Mutating a nanobody against a YdhG-like protein

A tyrosine in a loop, flanked by a lysine and a glycine, is the landmark of this site on the target, a YdhG-like domain-containing protein from Hyphomicrobiales.

Target sequence: MSQSPDTLIDAIGTASPTNHAIATTLRALVRSAAPMAEETVKYGGLYYAGARPFCGIFAYAAHVTLEFTRGAELDDPAGLLRGGGQYRRHLRFTSPDQIDAAVVSAYVTQAAALA

Starting nanobody (VHH): QVQLVESGGGLVQPRGSLRLSCAASGFTIDDYMMSWYRQAPGKEREMVSTINGFIGFTNYSDSVKGRFTISRDNAKNTVYLHMNSLKPEDTAVYYCNADNDWDGPWGQGTQVTVSS

Here is the predicted structure of the unmutated complex.
């Protein structure tokens, strides 16, 4: 199967209209907040890099994540970041109405600046 | 409650084949990135292959591309690693993981030994 970003988005849409709506909304927000980032498919998700990788969008059966490669270094005063590992943190969404564009854009801007 | 159990390792001749299994319990694999890693003596643990349990997209390290195939059976909640054209340098303990990074659940590993 081809591993282009559009092919991945189409596969998500075939499997879950809800997760497709979440993923496409997050994709637009990442592109807006980090317009110079390279978008590729890695690890079964949309993967974003400036000089270095900084975030990715991953769809699963029950949720979609926006994962930050250096998430442990991000400011998180609202406590929305999840994850217990040394480096990576993520936001978790189960519906499109959970996506606060200003909040997501702020996390992406921070993450891109670290890259 | 969350467990990953690897099986299928063993001793095999060069250019031989093995199928490893990773049976998951306590969660459904379609909600995780499932991965195989391996660790040879004196080396760091390295990624071998990944599969998104939901949409089935796969990735492989360069060292195994064309020889190994990862697959899943969501009905059995199991991930497989089909290893063909085995080489002595594939000798390692193989681990299954169910997360997007190193902090997820790990199995105890299964030994693969390719004789020289």
């Amino acid at each position: 199967m081809s591993q282009s970003p559009d092919t991945l988005i189409d596969a998500i849409g075939t499997a879950s209209p809800t997760n497709h709506a979440i993923a496409t909304t997050l994709r637009a927000l990442v592109r807006s907040a980090a317009p110079m980032a390279e978008e590729t498919v890695k690890y079964g998700g949309l993967y974003y890099a400036g000089a270095r990788p900084f975030c990715g969008i991953f769809a699963y059966a029950a949720h979609v994540t926006l994962e930050f490669t250096r998430g442990a270094e991000l400011d998180d005063p609202a406590g929305l970041l999840r994850g217990g590992g040394q480096y990576r943190r993520h936001l978790r969404f189960t519906s499109p109405d959970q996506i606060d564009a200003a909040v997501v854009s702020a996390y992406v801007t921070q993450a891109a600046a670290l890259a | 409650q969350v467990q990953l159990v690897e099986s299928g390792g063993g001793l095999v001749q060069p250019r031989g084949s093995l199928r490893l299994s990773c049976a998951a319990s306590g969660f459904t694999i379609d909600d995780y990135m499932m991965s195989w890693y391996r660790q040879a003596p004196g080396k760091e643990r390295e990624m071998v292959s990944t599969i998104n349990g939901f949409i089935g997209f796969t990735n492989y390290s360069d060292s195994v591309k064309g020889r190994f195939t990862i697959s899943r059976d969501n009905a059995k909640n199991t991930v497989y690693l089909h290893m063909n054209s085995l080489k002595p340098e594939d000798t390692a303990v193989y681990y299954c993981n169910a997360d997007n990074d190193w902090d997820g659940p790990w199995g105890q590993g299964t030994q693969v030994t390719v004789s020289s």

Numbering runs sequentially along each chain, without an antibody scheme, and the landmark is target Y43. At the start, the binder's CDR1 loop lies by target Y43, F58 and A61, CDR2 meets the target's N-terminal region and A59 to A61, and CDR3 approaches target E67 and G85. Every structure and outcome here is a computed best guess, and none is measured.

1. Q: What would you expect from mutating F to L at position 54 of the binder? A: Expect weaker binding, likely. In CDR2, F54 rests against target A15, A59, Y60 and A61, whereas the leucine mutant has no reliable placement. A smaller, branched side chain probably covers this surface less well than a flat ring. The starting design stays.

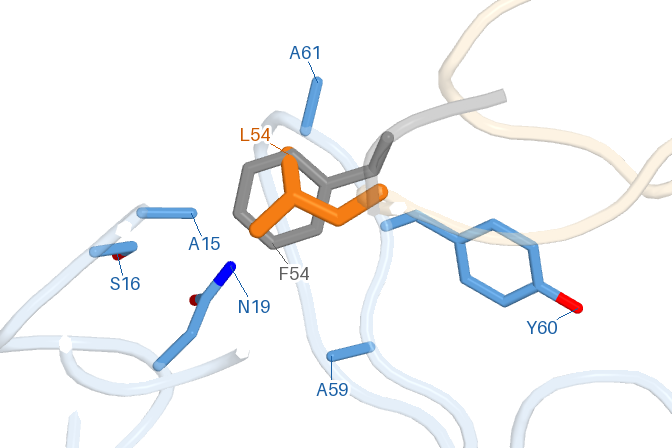
F to L at binder position 54, with the old side chain gray, the new one orange, and target residues including A15, Y60 and A61 blue. Here and below, any dashes link polar atoms that lie close in one sampled model; the text goes by what most predictions agree on, which may be fewer bonds.

2. Q: Would D to N at position 99 make the binder worse or better? A: Neither, by prediction. D99 in CDR3 has no lasting target contact, and the neutral asparagine only grazes target R88. Binder D103 leaves target G85 at no evident net cost. The mutation is not kept.

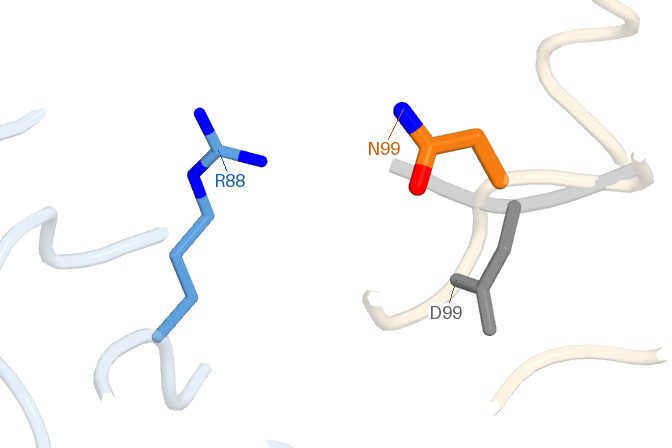
D to N at binder position 99, with target R88.

3. Q: How does F to Y at position 54 affect recognition of the target? A: Predicted recognition suffers greatly. Phenylalanine's fit against target A15 and A59 to A61 gives way to an uncertain pose. The added hydroxyl may lack room, or be buried without a partner. F54 stays.

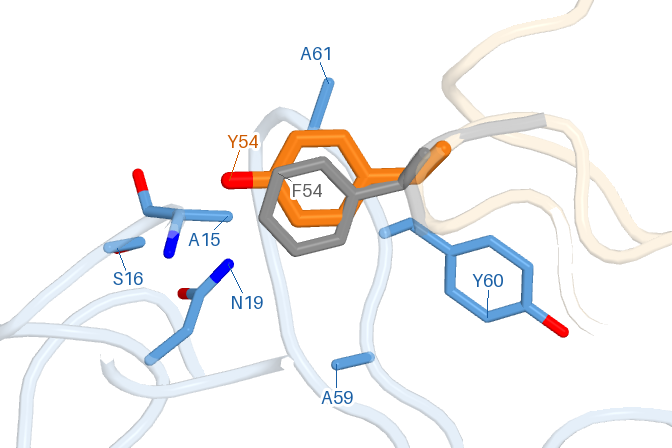
F to Y at binder position 54, near target A15, Y60 and A61.

4. Q: What would you expect from T to A at position 58? A: Expect roughly unchanged binding. The backbone of T58 in CDR2 hydrogen-bonds to target Q3, while alanine holds no steady contact, and binder D103 again leaves target G85. Neither contact seems essential. The mutation is not kept.

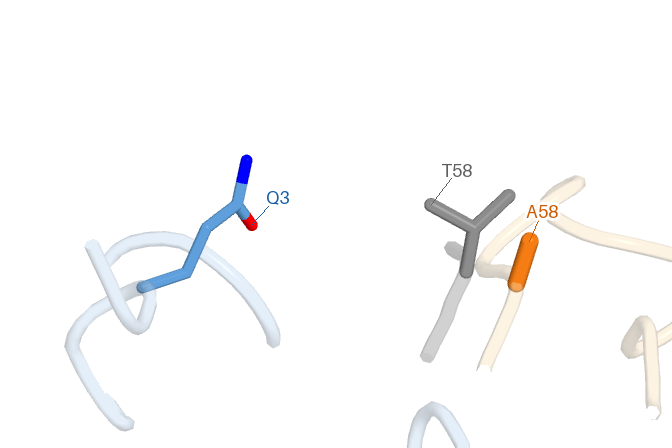
T to A at binder position 58, with target Q3.

5. Q: Hypothetically, would I to K at position 55 make binding worse or better? A: Far worse, as modelled. I55 in CDR2 leans on I12 in a target helix, and the lysine mutant cannot be placed with confidence. A charge probably suits this greasy surface poorly. I55 stays.

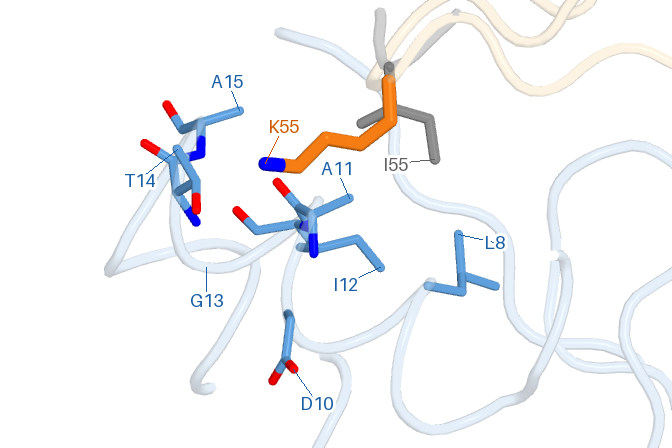
I to K at binder position 55, overlaid on the earlier pose, near target L8, A11 and I12.

6. Q: Can you help me understand the effect of F to H at position 54? A: Computed recognition suffers badly. No dependable pose replaces the one with F54 against target A15 and A59 to A61. Taken with leucine and tyrosine, histidine suggests that this spot prefers a ring that is wholly nonpolar. F54 stays.

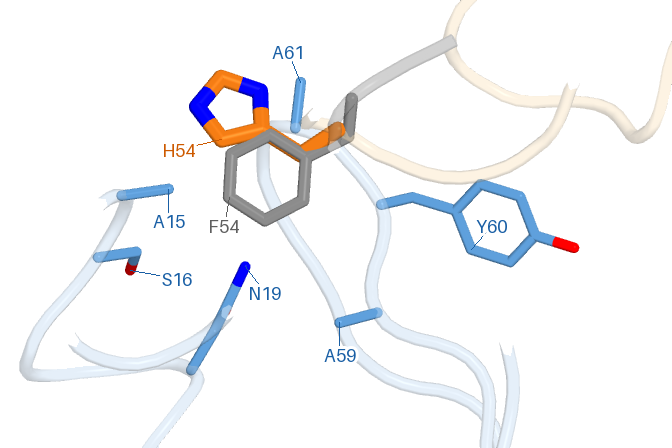
F to H at binder position 54, near target A15, Y60 and A61.

7. Q: What would you expect if T to D at position 50 were applied? A: Expect much weaker binding, likely. T50 in CDR2 only brushes target Y43, yet the mutant has no convincing pose. So slight a contact does not explain the loss, though burying a charge could be costly. T50 stays.

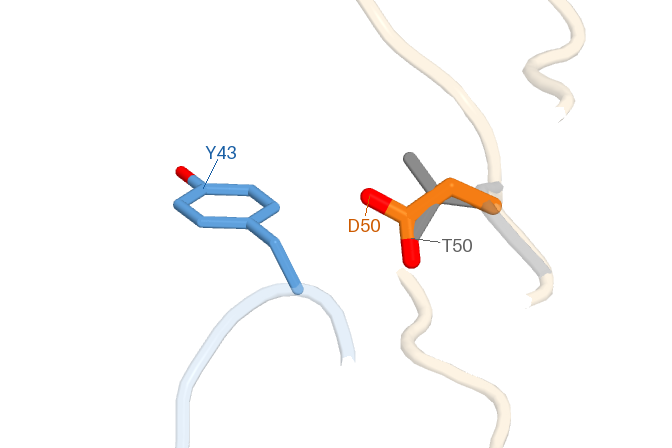
T to D at binder position 50, overlaid on the earlier pose, with target Y43.

8. Q: Would D to S at position 101 make binding worse or better? A: Better, by prediction. D101 in CDR3 puts a negative charge beside target E67. Serine hydrogen-bonds to target T65 and E67, sits against both and H90, and bonds to H90 through its backbone. Replacing repulsion with a small hydrogen-bond donor plausibly explains the gain. Binder N52 also gains a bond to the target G44 backbone and binder I55 reaches target L8, while binder D31 loses its bond to target H63 and binder D103 leaves target G85. This mutant becomes the best design so far, and S101 is carried forward.

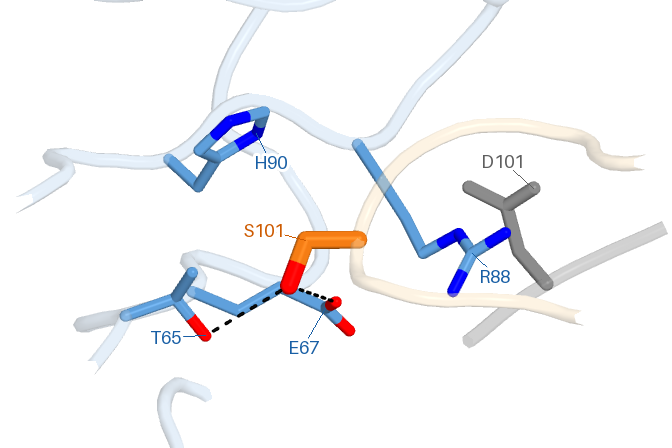
D to S at binder position 101, with the old binder overlaid on the new pose, near target T65, E67, R88 and H90.

9. Q: What does I to S at position 55 do to recognition? A: Modelled recognition falls steeply. I55 now touches target L8 and I12, and with serine the pose is uncertain. Like lysine, serine is polar, which suggests that the helix needs a hydrophobic partner. I55 stays.

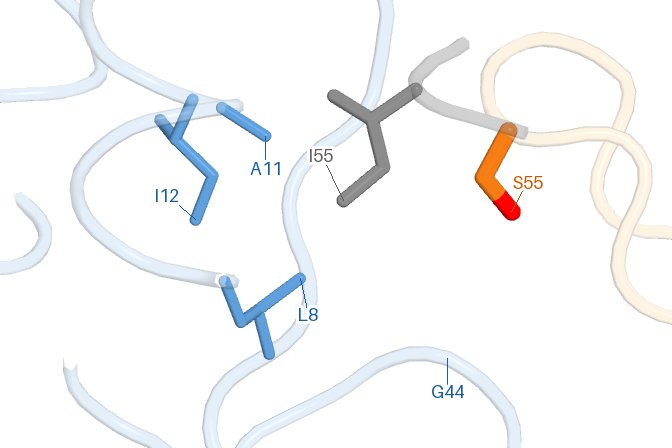
I to S at binder position 55, near target L8, A11, I12 and G44.

10. Q: What would you expect from N to D at position 52? A: Expect far weaker binding, probably. N52 in CDR2 hydrogen-bonds to the target backbone at G44 and A59 and lies against target G44 and Y60. The mutant has no reliable placement, perhaps because aspartate cannot donate hydrogen bonds to backbone carbonyls. N52 stays.

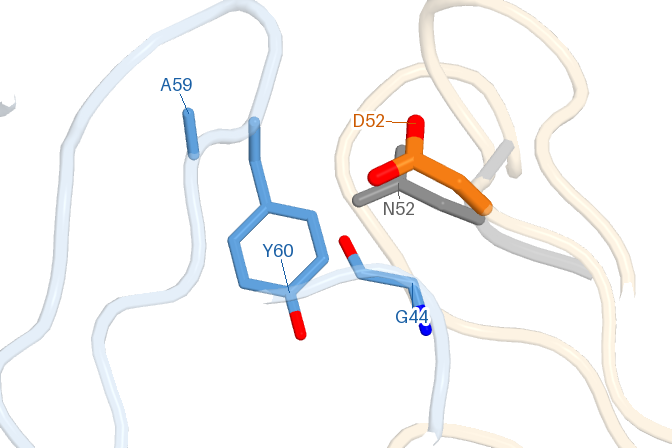
N to D at binder position 52, overlaid on the earlier pose, near target G44, A59 and Y60.

11. Q: Hypothetically, would N to V at position 100 make binding worse or better? A: Far worse, as computed. N100 in CDR3 rests on target Y60, while valine makes no lasting contact. Binder D31 regains its bond to target H63, but binder N52 loses its bond to target G44, and binder I55 and F57 leave target L8 and T7, respectively. The branched side chain may reshape CDR3 and shift the whole binder. N100 stays.

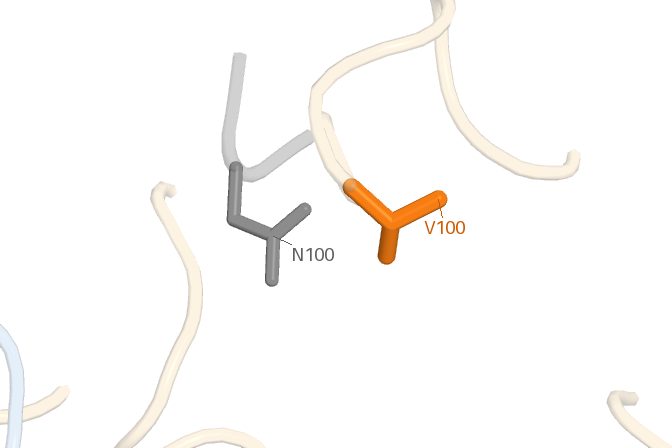
N to V at binder position 100, with the old binder overlaid on the new pose and no target residue near enough to draw.

12. Q: How does M to F at position 33 affect recognition? A: Predicted recognition suffers severely. M33 in CDR1 nestles against target Y43, G44 and F58, and the mutant finds no trustworthy pose. A rigid ring may not fit where a flexible chain does. M33 stays.

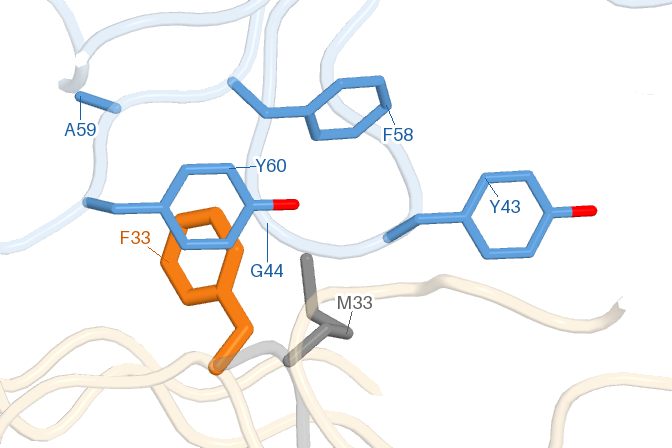
M to F at binder position 33, near target Y43, G44 and F58.

13. Q: What would you expect from T to L at position 50? A: Expect much weaker binding, likely. Leucine grazes target Y43 just as threonine does. However, binder F57 gains contact with target Y43 and G44, binder N52 loses its bond to target G44, and binder I55 leaves target L8 and I12. Exchanging a small, neutral, polar residue may unsettle CDR2. T50 stays.

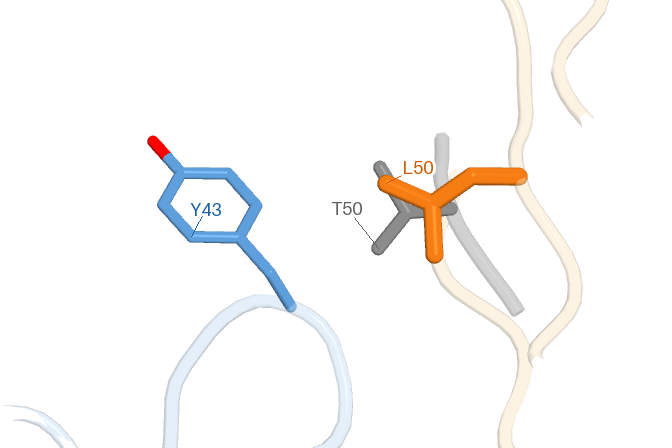
T to L at binder position 50, with target Y43.

14. Q: Would D to H at position 30 make binding worse or better? A: Far better, by prediction. D30 in CDR1 lies against target A61 with a hydrogen bond between their backbones, whereas histidine hardly reaches it. Binder D31 loses its bonds to the target backbone at A61 and A62. Meanwhile, target Y43 trades binder M33 for binder Y37, M47 and T50. The gain probably comes from this resettling around Y43, since histidine itself touches so little. This mutant, carrying H30 and S101, becomes the best design so far.

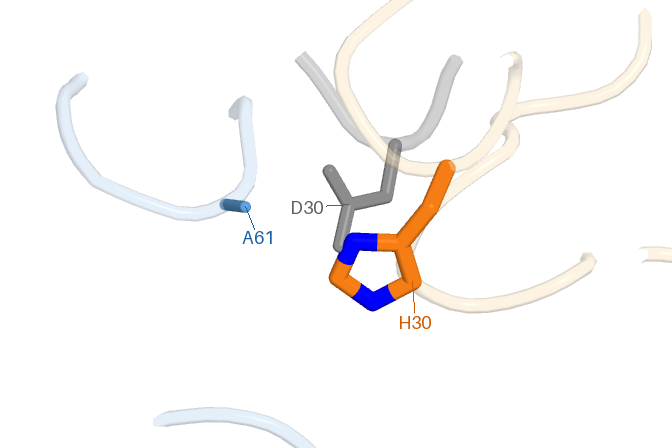
D to H at binder position 30, with target A61.

15. Q: Can you explain the effect of T to V at position 50? A: Modelled recognition suffers greatly. Both residues sit against target Y43 and G44. Binder F57, N59 and D99 gain contacts with target V41, Y43 and Y60, respectively, but binder M33 and F57 leave target F58 and S2, and binder N52 loses its bond to target A59. Valine nearly matches threonine in shape, so, taken with aspartate and leucine, it suggests that the hydroxyl matters, though the contacts do not show how. T50 stays.

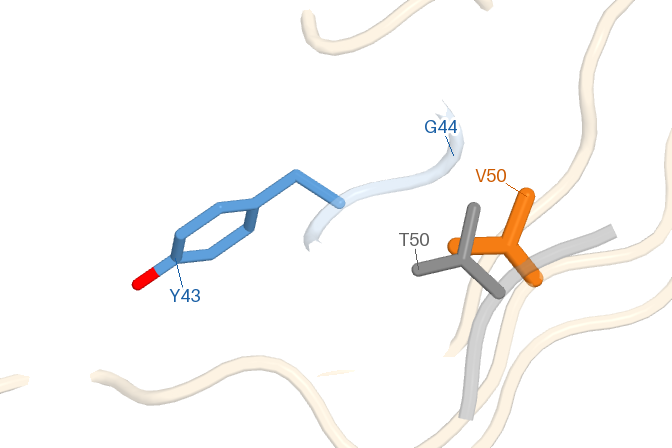
T to V at binder position 50, with target Y43 and G44.

16. Q: What would you expect if N to Y at position 52 were applied? A: Expect far weaker binding, probably. N52 bonds to the target A59 backbone, and with tyrosine the placement becomes doubtful. Together with aspartate, this points to a need for a compact hydrogen-bond donor. N52 stays.

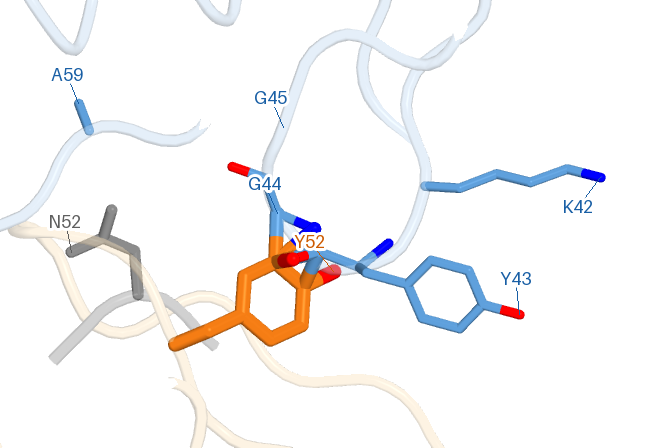
N to Y at binder position 52, near target Y43, G44 and A59.

17. Q: Hypothetically, would F to W at position 57 make binding worse or better? A: Worse, as modelled. F57 in CDR2 lies across target S2, Q3, T7, L8 and A11. Tryptophan keeps all but S2, and binder T50 leaves target G44. The larger ring may nudge CDR2 out of place. F57 stays.

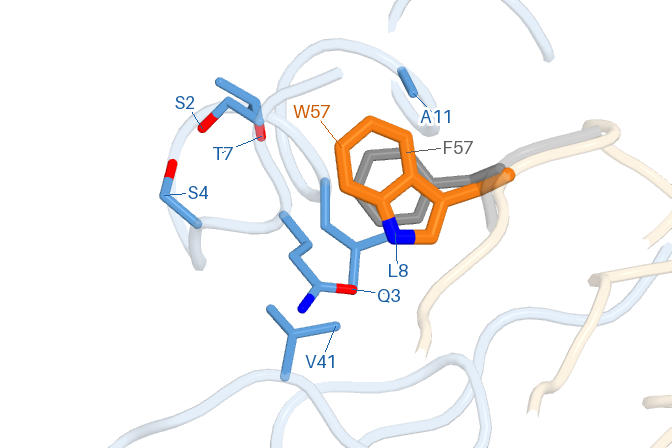
F to W at binder position 57, near target S2, Q3, T7, L8 and A11.

The best design overall carries D to S at position 101 and D to H at position 30. It is predicted to be far better than the start, and its interface is modelled with confidence.

Final sequence: QVQLVESGGGLVQPRGSLRLSCAASGFTIHDYMMSWYRQAPGKEREMVSTINGFIGFTNYSDSVKGRFTISRDNAKNTVYLHMNSLKPEDTAVYYCNADNSWDGPWGQGTQVTVSS

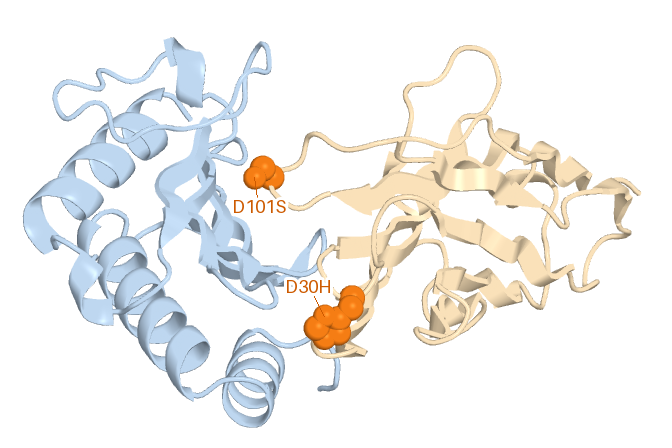
The whole final complex, with the target pale blue, the binder pale orange, and side chains that differ from the start as orange spheres.

The predictions favor a hydrophobic CDR2 face along the target's N-terminal region. That means phenylalanine at binder position 54, between target A15, Y60 and A61, isoleucine at 55 against target I12, and phenylalanine over tryptophan at 57. They also favor asparagine at binder position 52, bonded to the target A59 backbone, flexible methionine at 33 against target F58, and asparagine at 100 beside target Y60.

Target Y43 appears best served by binder T50 together with framework residues Y37 and M47, an arrangement that comes with histidine at binder position 30. Near target E67, small, neutral serine is favored over aspartate at binder position 101, and in the final model it contacts target Y60 and H90. Negative charge appears better placed at binder D99 and D103, which form salt bridges with target R88.

The predictions argue against polar groups at binder positions 54 and 55, losing the ring at 54, acids at 50, 52 and 101, extra bulk at 33, 50, 52 and 57, and valine at 50 or 100.